# Fitting a nanobody to the strands and helix of ExbD

An exposed β-strand offers backbone hydrogen bonds, but a partner that takes them must also accommodate the surrounding side chains. On the biopolymer transporter ExbD from Actinomycetota, the site combines strands, a neighbouring helix and the C-terminal tail, with hydrophobic groups lying among charges of both signs. The problem for a nanobody is to cover the former without stranding the latter.

Target sequence: MPERYDLRAMQYGPDPMMFFEDTFNRISAELNPGQEATVVVNPEKMNEPVAQIANLAEASGLSVIMVRETASDEAVIEVKKRAA

Starting nanobody: EVQLQASGGGFVQPGGSLRLSCAASGYKVYFPTVGWFRQAPGKEREFVSAISNGVGVTTYYADSVKGRFTISRDNSKNTVYLQMNSLRAEDTATYYCAPLRNPERPRYIGDYGYWGQGTQVTVSS

Modelled complex:
């Protein structure tokens, strides 16, 4: 069953890359191998392209399946935790 | 529903070149792994090449196209390309691109997502 992490209301701080590195590590620790999750972010709170932010998940053992920008303030990142 | 559309096919002589393009239709969407497949009349659709953007960029090629085809991606256009050089008659097929939905097997057609329309490549004298 896919988990959903809605991060649109959170503060990403002065370094969104660091925030998302830490956040993807925490998300990865919560998921079981093979489990999918949807992560929702607000692109207006950062200057980095959403695809660049999503790619941080790869270092945390989460494979990115898709990134979809549905509105100026909403992007959806689908990930899957890699097998051990 | 998102589909990847292949384009750029055509008629070419043996030894010629073509560049195919693969882009999402409509909405702003990014798939880290995109694969190219081809299907000749009366044959099964077969793997050609894939590009995967993870920690780094990894490319995959079927043995029959290694050294002749080059897959690449232009992030500014959200488009994946297949440069086909030294074309042969046996490369004649409909070429399709699709996103990988199960990231562990980039060569396995069964793990690719919903298929769009293909583009015809015909190599003949």
């Amino acid at each position: 069953m896919p988990e959903r992490y809605d991060l649109r209301a959170m503060q990403y701080g002065p370094d969104p890359m660091m925030f998302f590195e830490d956040t993807f590590n925490r998300i990865s620790a919560e998921l079981n191998p093979g489990q999918e999750a949807t992560v929702v972010v607000n692109p207006e709170k950062m200057n980095e392209p959403v695809a660049q932010i999503a790619n941080l998940a790869e270092a945390s053992g989460l494979s990115v399946i898709m990134v979809r920008e549905t509105a100026s303030d909403e992007a959806v990142i689908e990930v899957k935790k890699r097998a051990a | 529903e998102v589909q990847l559309q292949a384009s750029g096919g055509g008629f070419v002589q043996p030894g010629g070149s073509l560049r195919l393009s693969c882009a999402a239709s409509g909405y702003k969407v990014y798939f880290p792994t995109v694969g190219w497949f081809r299907q000749a009349p009366g044959k099964e659709r077969e793997f050609v090449s894939a590009i995967s953007n993870g920690v780094g960029v990894t490319t995959y090629y079927a043995d029959s196209v290694k050294g002749r085809f080059t897959i690449s991606r232009d992030n500014s256009k959200n488009t994946v390309y297949l440069q086909m050089n030294s074309l042969r008659a046996e490369d004649t097929a409909t070429y399709y691109c699709a996103p990988l939905r199960n990231p562990e097997r980039p060569r396995y057609i069964g793990d690719y997502g919903y298929w769009g329309q293909g583009t015809q490549v015909t190599v003949s004298s």

All structures and effects on binding here are computed, not measured. Numbering is sequential along each chain, not by an antibody scheme. Each round mutates the nanobody and compares the variant with the parent sequence, the best design up to that point.

## Round 1: Tyr27Phe/Asn53Glu/Leu100Gln

Tyr27 in CDR1 rests against target Arg68, while Asn53 in CDR2 and Leu100 in CDR3 only graze target Asn55 and Ile65, respectively. The combination is predicted to destabilize the complex. Phe27 hardly reaches Arg68, Gln100 has no steady partner, and binder Lys28 loses its salt bridge to target Glu69. Glu53 lies near target Glu58, so repulsion may contribute.

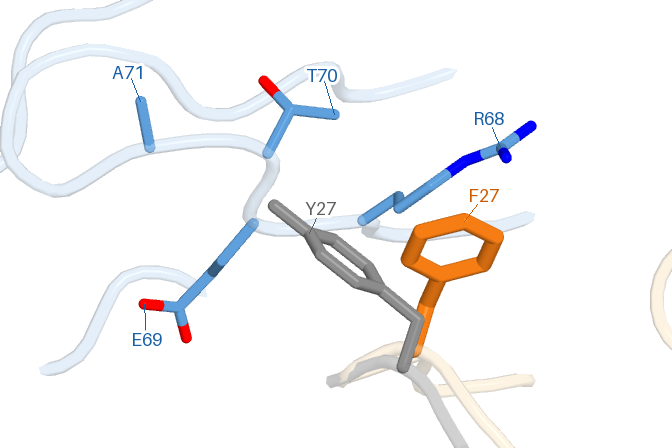
Tyr27Phe near target Arg68 and Glu69, with the old side chain gray, the new one orange and target residues blue. Dashes in these pictures mark polar contacts in a single prediction; the description keeps to bonds found in a majority of the models.

## Round 2: Val29Ile/Gly54Met/Asn102Tyr

Val29 in CDR1 sits against target Met66 and Arg68. The backbone of Gly54 in CDR2 hydrogen-bonds to target Asn55, and Asn102 in CDR3 to target Lys80. Mutating all three is predicted to be strongly deleterious, and no reliable binding mode emerges. Each side chain grows, so crowding is plausible, though its source is unresolved.

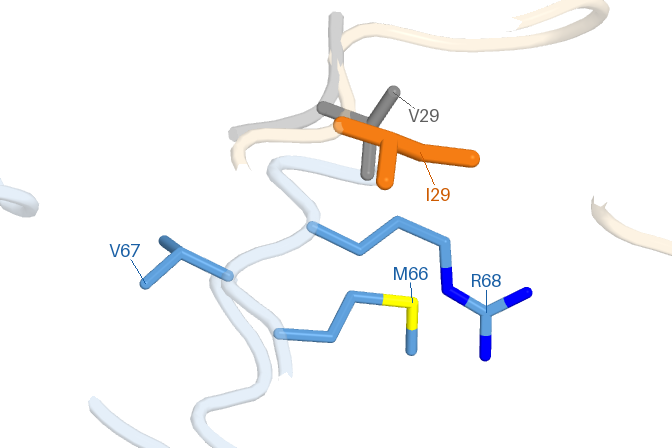
Val29Ile beside target Met66, Val67 and Arg68.

## Round 3: Tyr27Trp/Leu100Tyr/Arg101Trp

Tyr27 contacts target Arg68 and Leu100 brushes target Ile65, while Arg101 in CDR3 lies against Ile65 and pairs with target Glu78. These aromatic replacements are predicted to destabilize the complex severely, leaving its geometry uncertain. Tryptophan cannot replace arginine's salt bridge, and the added bulk may compound that loss.

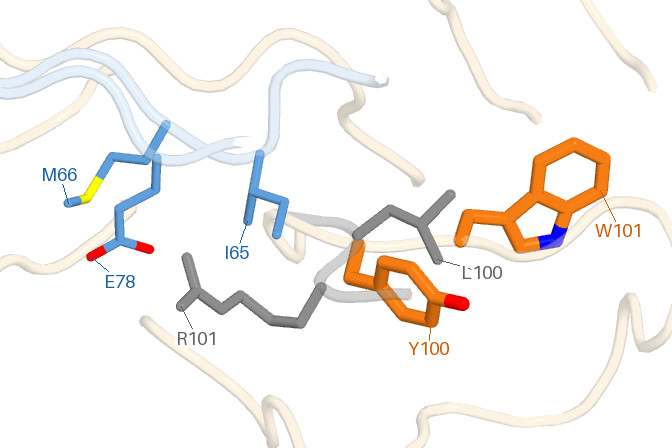
Arg101Trp and Leu100Tyr, laid onto the parent's pose, with target Ile65, Met66 and Glu78.

## Round 4: Lys28Asn

Lys28 in CDR1 engages target Glu69 through a backbone hydrogen bond, close packing and a salt bridge. Asparagine here is predicted to be deleterious. Only the backbone bond survives, and binder Tyr27 also slips from target Arg68. Lysine's reach and charge evidently add something that a short, neutral amide cannot.

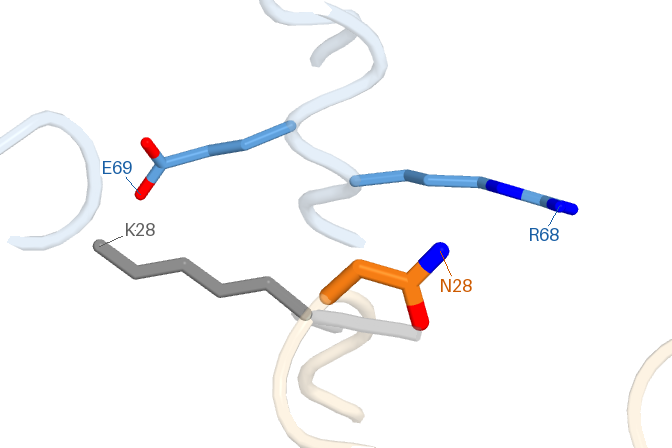
Lys28Asn with target Arg68 and Glu69.

## Round 5: Val55Leu

Binder Val55 in CDR2 just skims Asn55 and Glu58 on the target helix. Leucine is predicted to stabilize the complex, and the variant becomes the parent sequence. Leu55 settles against target Glu58 and Ala59, probably because its extra carbon bridges a gap. Binder Pro103 also gains contact with target Lys80, although the binder's Tyr27, Arg101 and Glu104 give up contacts with target Arg68, Ile65 and Ala83, respectively.

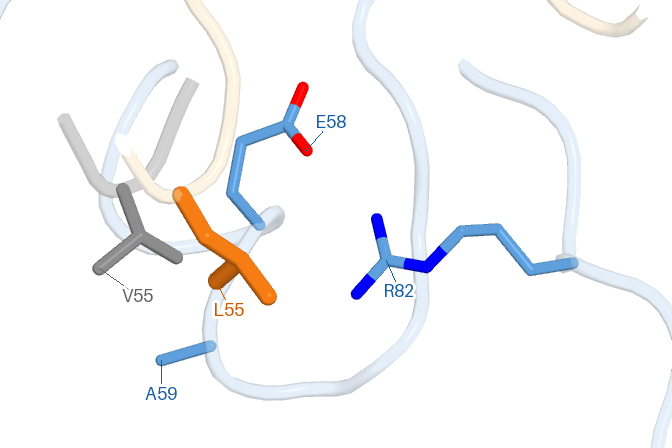
Val55Leu with target Glu58, Ala59 and Arg82.

## Round 6: Asn53Arg/Arg101Lys/Pro103Ala

Asn53 lightly touches the target helix, Arg101 pairs with target Glu78, and Pro103 in CDR3 leans on target Ser63 and Lys80. The prediction for this set is strongly deleterious, with no dependable placement of the nanobody. Lysine keeps the charge but lacks arginine's broad hydrogen-bonding head, and alanine relaxes the backbone. Either could matter, as could Arg53.

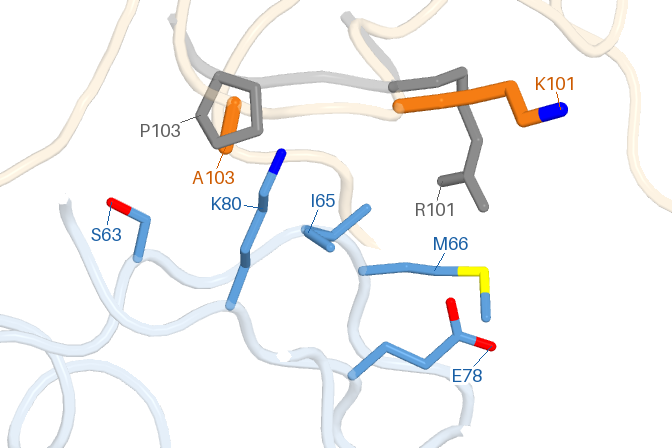
Pro103Ala and Arg101Lys near target Ser63, Ile65, Met66, Glu78 and Lys80.

## Round 7: Leu55Tyr

Binder Leu55 covers target Glu58 and Ala59. Exchanging it for tyrosine is predicted to destabilize the complex. Yet Tyr55 keeps those contacts and adds a hydrogen bond to the Glu58 backbone, while binder Glu104 regains its bond to target Ala83. The contacts do not explain this result.

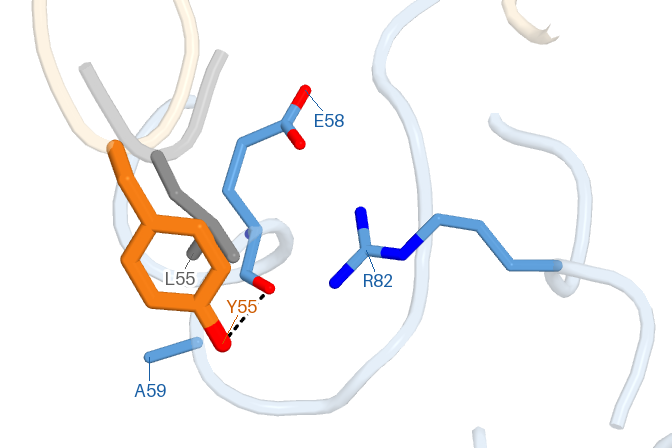
Leu55Tyr with target Glu58, Ala59 and Arg82.

## Round 8: Lys28Arg/Pro32Met/Leu55Trp

Lys28 holds target Glu69, Pro32 in CDR1 nestles against target Val64 and Ile65, and Leu55 meets the target helix. Together the mutations are predicted to be highly deleterious, and the nanobody cannot be placed with confidence. Losing proline's rigid ring or introducing a bulky indole could each be responsible.

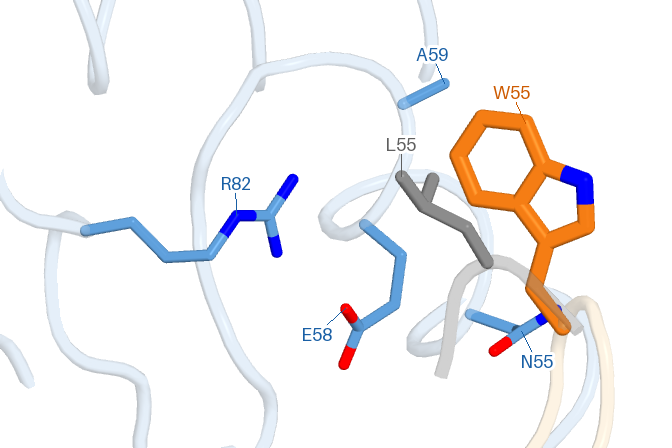
Leu55Trp, laid onto the parent's pose, with target Asn55, Glu58, Ala59 and Arg82.

## Round 9: Tyr30Phe/Ser52Arg/Gly54Ile

Tyr30 in CDR1 touches target Ala51 and Val67 and pairs with the Val67 backbone. In CDR2, Ser52 has no stable partner and Gly54 now only grazes the target helix. This combination is predicted to be beneficial and becomes the parent sequence.

Arg52 forms a salt bridge with target Glu58 and a hydrogen bond to the target Val64 backbone. Ile54 fits against target Ala54, Asn55, Glu58 and Val64, while Phe30 keeps the backbone pairing but loses its packing. Binder Leu55 additionally reaches target Asn55, and Pro103 target Ile65. Filling the space between helix and strand probably explains the gain, although no mutation is tested alone.

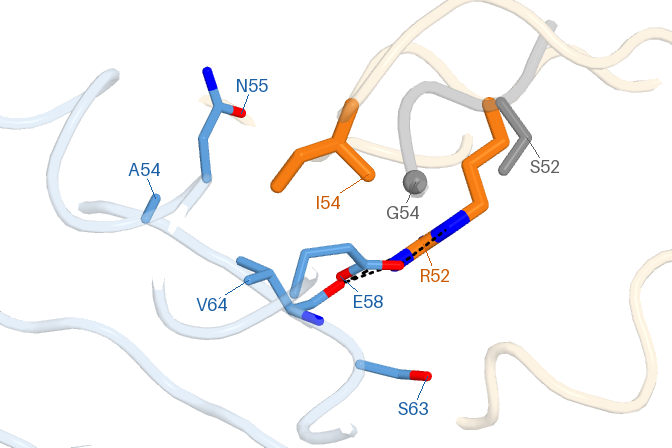
Gly54Ile and Ser52Arg with target Ala54, Asn55, Glu58, Ser63 and Val64.

## Round 10: Asp111Glu

Asp111 in CDR3 makes no lasting contact with the target. Lengthening it is predicted to be neutral, so the parent sequence stays. Glu111 is equally unengaged, which probably explains the tolerance. Elsewhere, binder Glu104 gains contact with target Arg82, while Asn102 loses its hydrogen bond to target Lys80 and Pro103 leaves target Ile65.

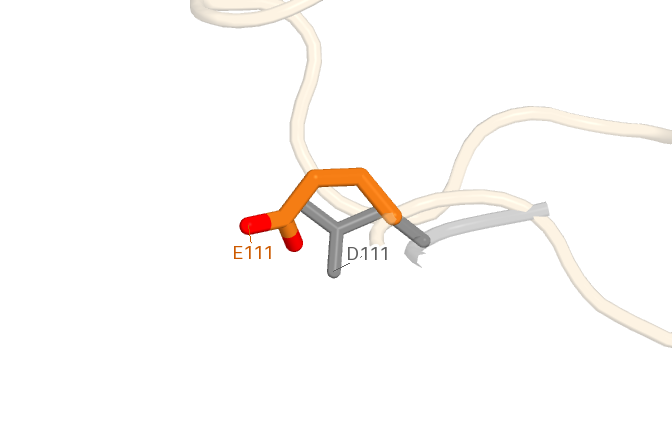
Asp111Glu, with no target residue close enough to draw.

## Round 11: Pro103Glu

Pro103 lies against target Ser63, Ile65 and Lys80. Glutamate is predicted to destabilize the complex greatly. It retains Ser63 and Ile65 but loses Lys80, despite the complementary charge. Binder Arg52 also loses its bond to target Val64, and Leu55 its contact with target Ala59. Without proline's constraint, CDR3 may shift enough to disturb CDR2.

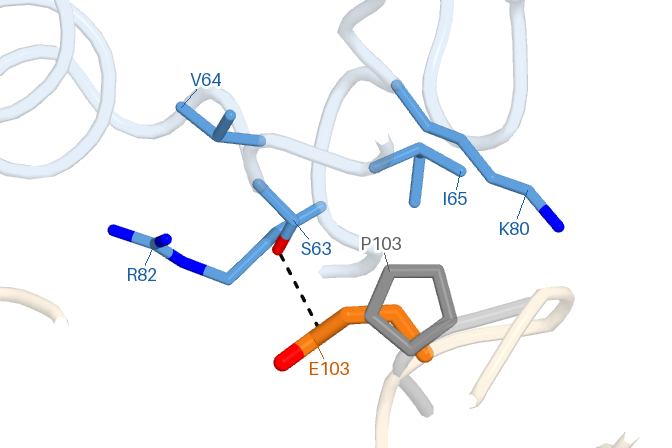
Pro103Glu with target Ser63, Val64, Ile65, Lys80 and Arg82.

## Round 12: Pro103Tyr

The same proline, seated on target Ser63, Ile65 and Lys80, now becomes tyrosine. A strongly deleterious effect is predicted, with no credible docked arrangement. Since acidic and aromatic replacements both fare badly, the position likely depends on proline's compact shape or backbone restraint.

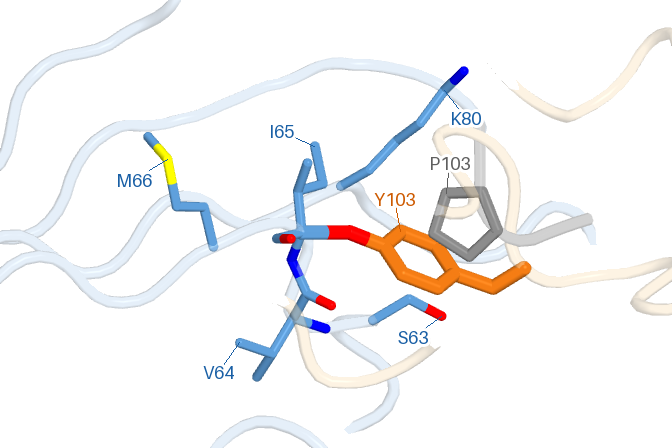
Pro103Tyr with target Ser63, Val64, Ile65, Met66 and Lys80.

## Round 13: Pro32Leu

Pro32 contacts Val64 and Ile65 on the target strand. Leucine is predicted to destabilize the complex sharply, and the binding mode becomes indeterminate. Hydrophobicity alone seems insufficient: the ring may hold CDR1 in shape for strand pairing. Losing it could also account for round 8.

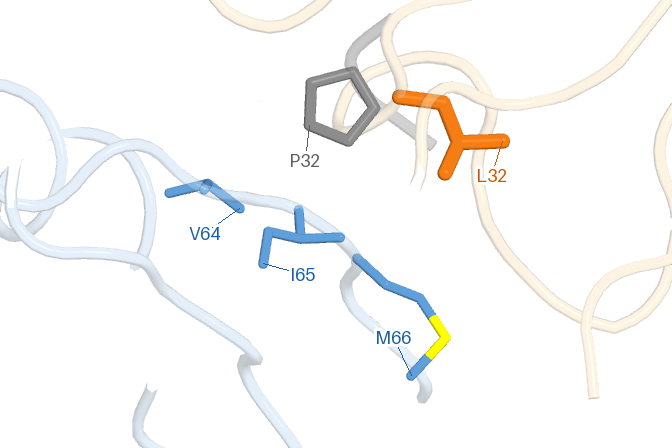
Pro32Leu, laid onto the parent's pose, with target Val64, Ile65 and Met66.

## Round 14: Val29Tyr/Pro32Met/Pro103Leu

Val29 touches target Met66 and Arg68, while the two prolines flank target Ile65. Replacing all three is predicted to be severely deleterious, again without a trustworthy structure. This fits the sensitivity of each proline when mutated alone, so it says little about Tyr29.

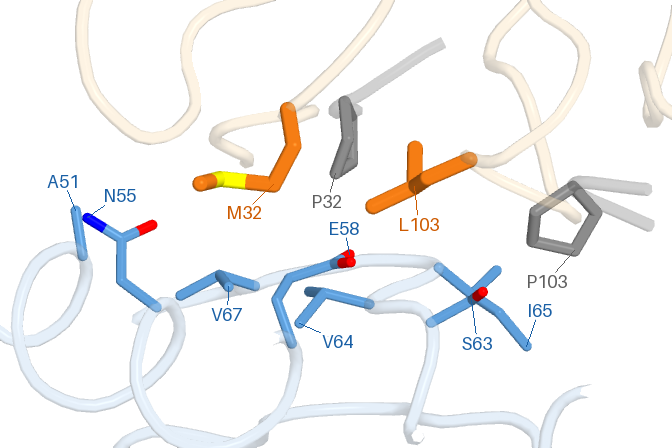
Pro103Leu and Pro32Met near target Asn55, Glu58, Ser63, Val64, Ile65 and Val67.

## Round 15: Val29Thr/Ile54Gly/Glu104Asp

Val29 meets target Met66 and Arg68, Ile54 spans the target helix and Val64, and Glu104 in CDR3 hydrogen-bonds to the target Ala83 backbone. The variant is predicted to destabilize the complex substantially. Thr29 keeps only Met66, Gly54 scarcely reaches target Glu58, and Asp104 trades Ala83 for a salt bridge with target Lys80. Binder Arg52 and Leu55 also lose contacts. Removing isoleucine's bulk is a likely, but not isolated, cause.

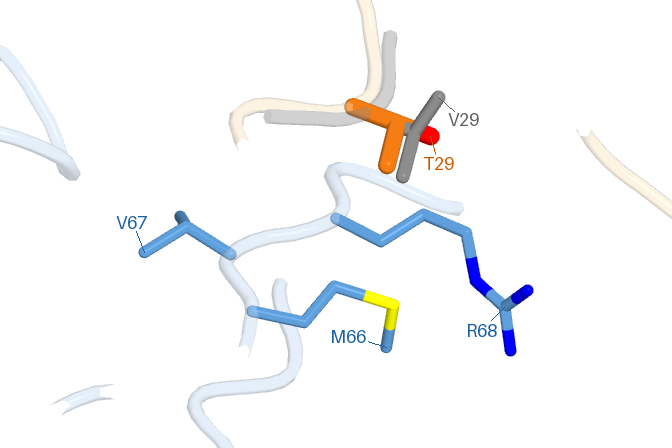
Val29Thr with target Met66, Val67 and Arg68.

## Round 16: Leu100Ser

Leu100 makes only glancing contact with target Ile65. Serine is predicted to stabilize the complex and is carried forward. Ser100 is just as peripheral, but binder Lys28 recovers its salt bridge to target Glu69 and Glu104 meets target Arg82. Binder Asn102 now rests on target Lys80 without hydrogen-bonding, and Pro103 leaves target Ile65. The benefit is probably indirect, perhaps because a small polar residue lets CDR3 settle differently.

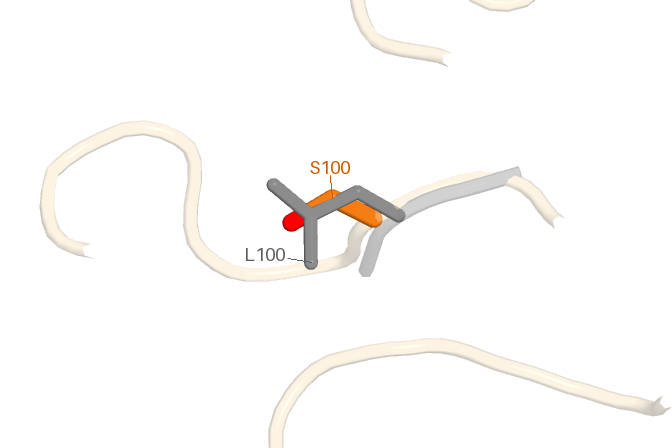
Leu100Ser, with no target residue close enough to draw.

## What this target wants from a binder

The best design carries Tyr30Phe/Ser52Arg/Gly54Ile/Val55Leu/Leu100Ser. It is predicted to bind far better than the starting nanobody, with a confidently modelled interface.

Final sequence: EVQLQASGGGFVQPGGSLRLSCAASGYKVFFPTVGWFRQAPGKEREFVSAIRNILGVTTYYADSVKGRFTISRDNSKNTVYLQMNSLRAEDTATYYCAPSRNPERPRYIGDYGYWGQGTQVTVSS

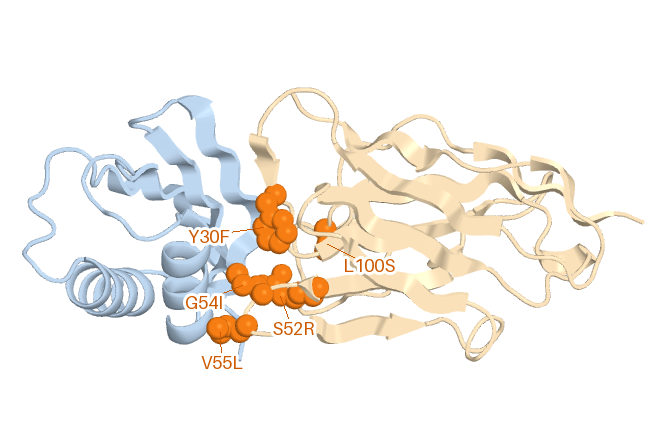
The final complex, with the target pale blue, the nanobody pale orange and the mutated side chains as orange spheres.

The predictions favor a CDR1 that runs along the target strand, with Lys28 and Phe30 pairing with the backbone of target Glu69 and Val67. Binder position 28 suits a long, positive side chain, while the binder's Val29 and Phe31 cover target Met66.

Against the target helix, they favor aliphatic side chains at binder positions 54 and 55, with Arg52 answering target Glu58. In CDR3, the preferred design keeps Arg101, which now pairs with target Glu36 and Glu78, and Asn102 and Glu104, which reach target Lys80 and the tail. At binder position 100, serine is preferred to leucine.

Above all, the predictions favor keeping binder Pro32 and Pro103, since every variant lacking either is strongly deleterious in the calculations. They also argue against an aromatic ring at binder position 55, and against assuming that an added hydrogen bond or salt bridge makes a better complex.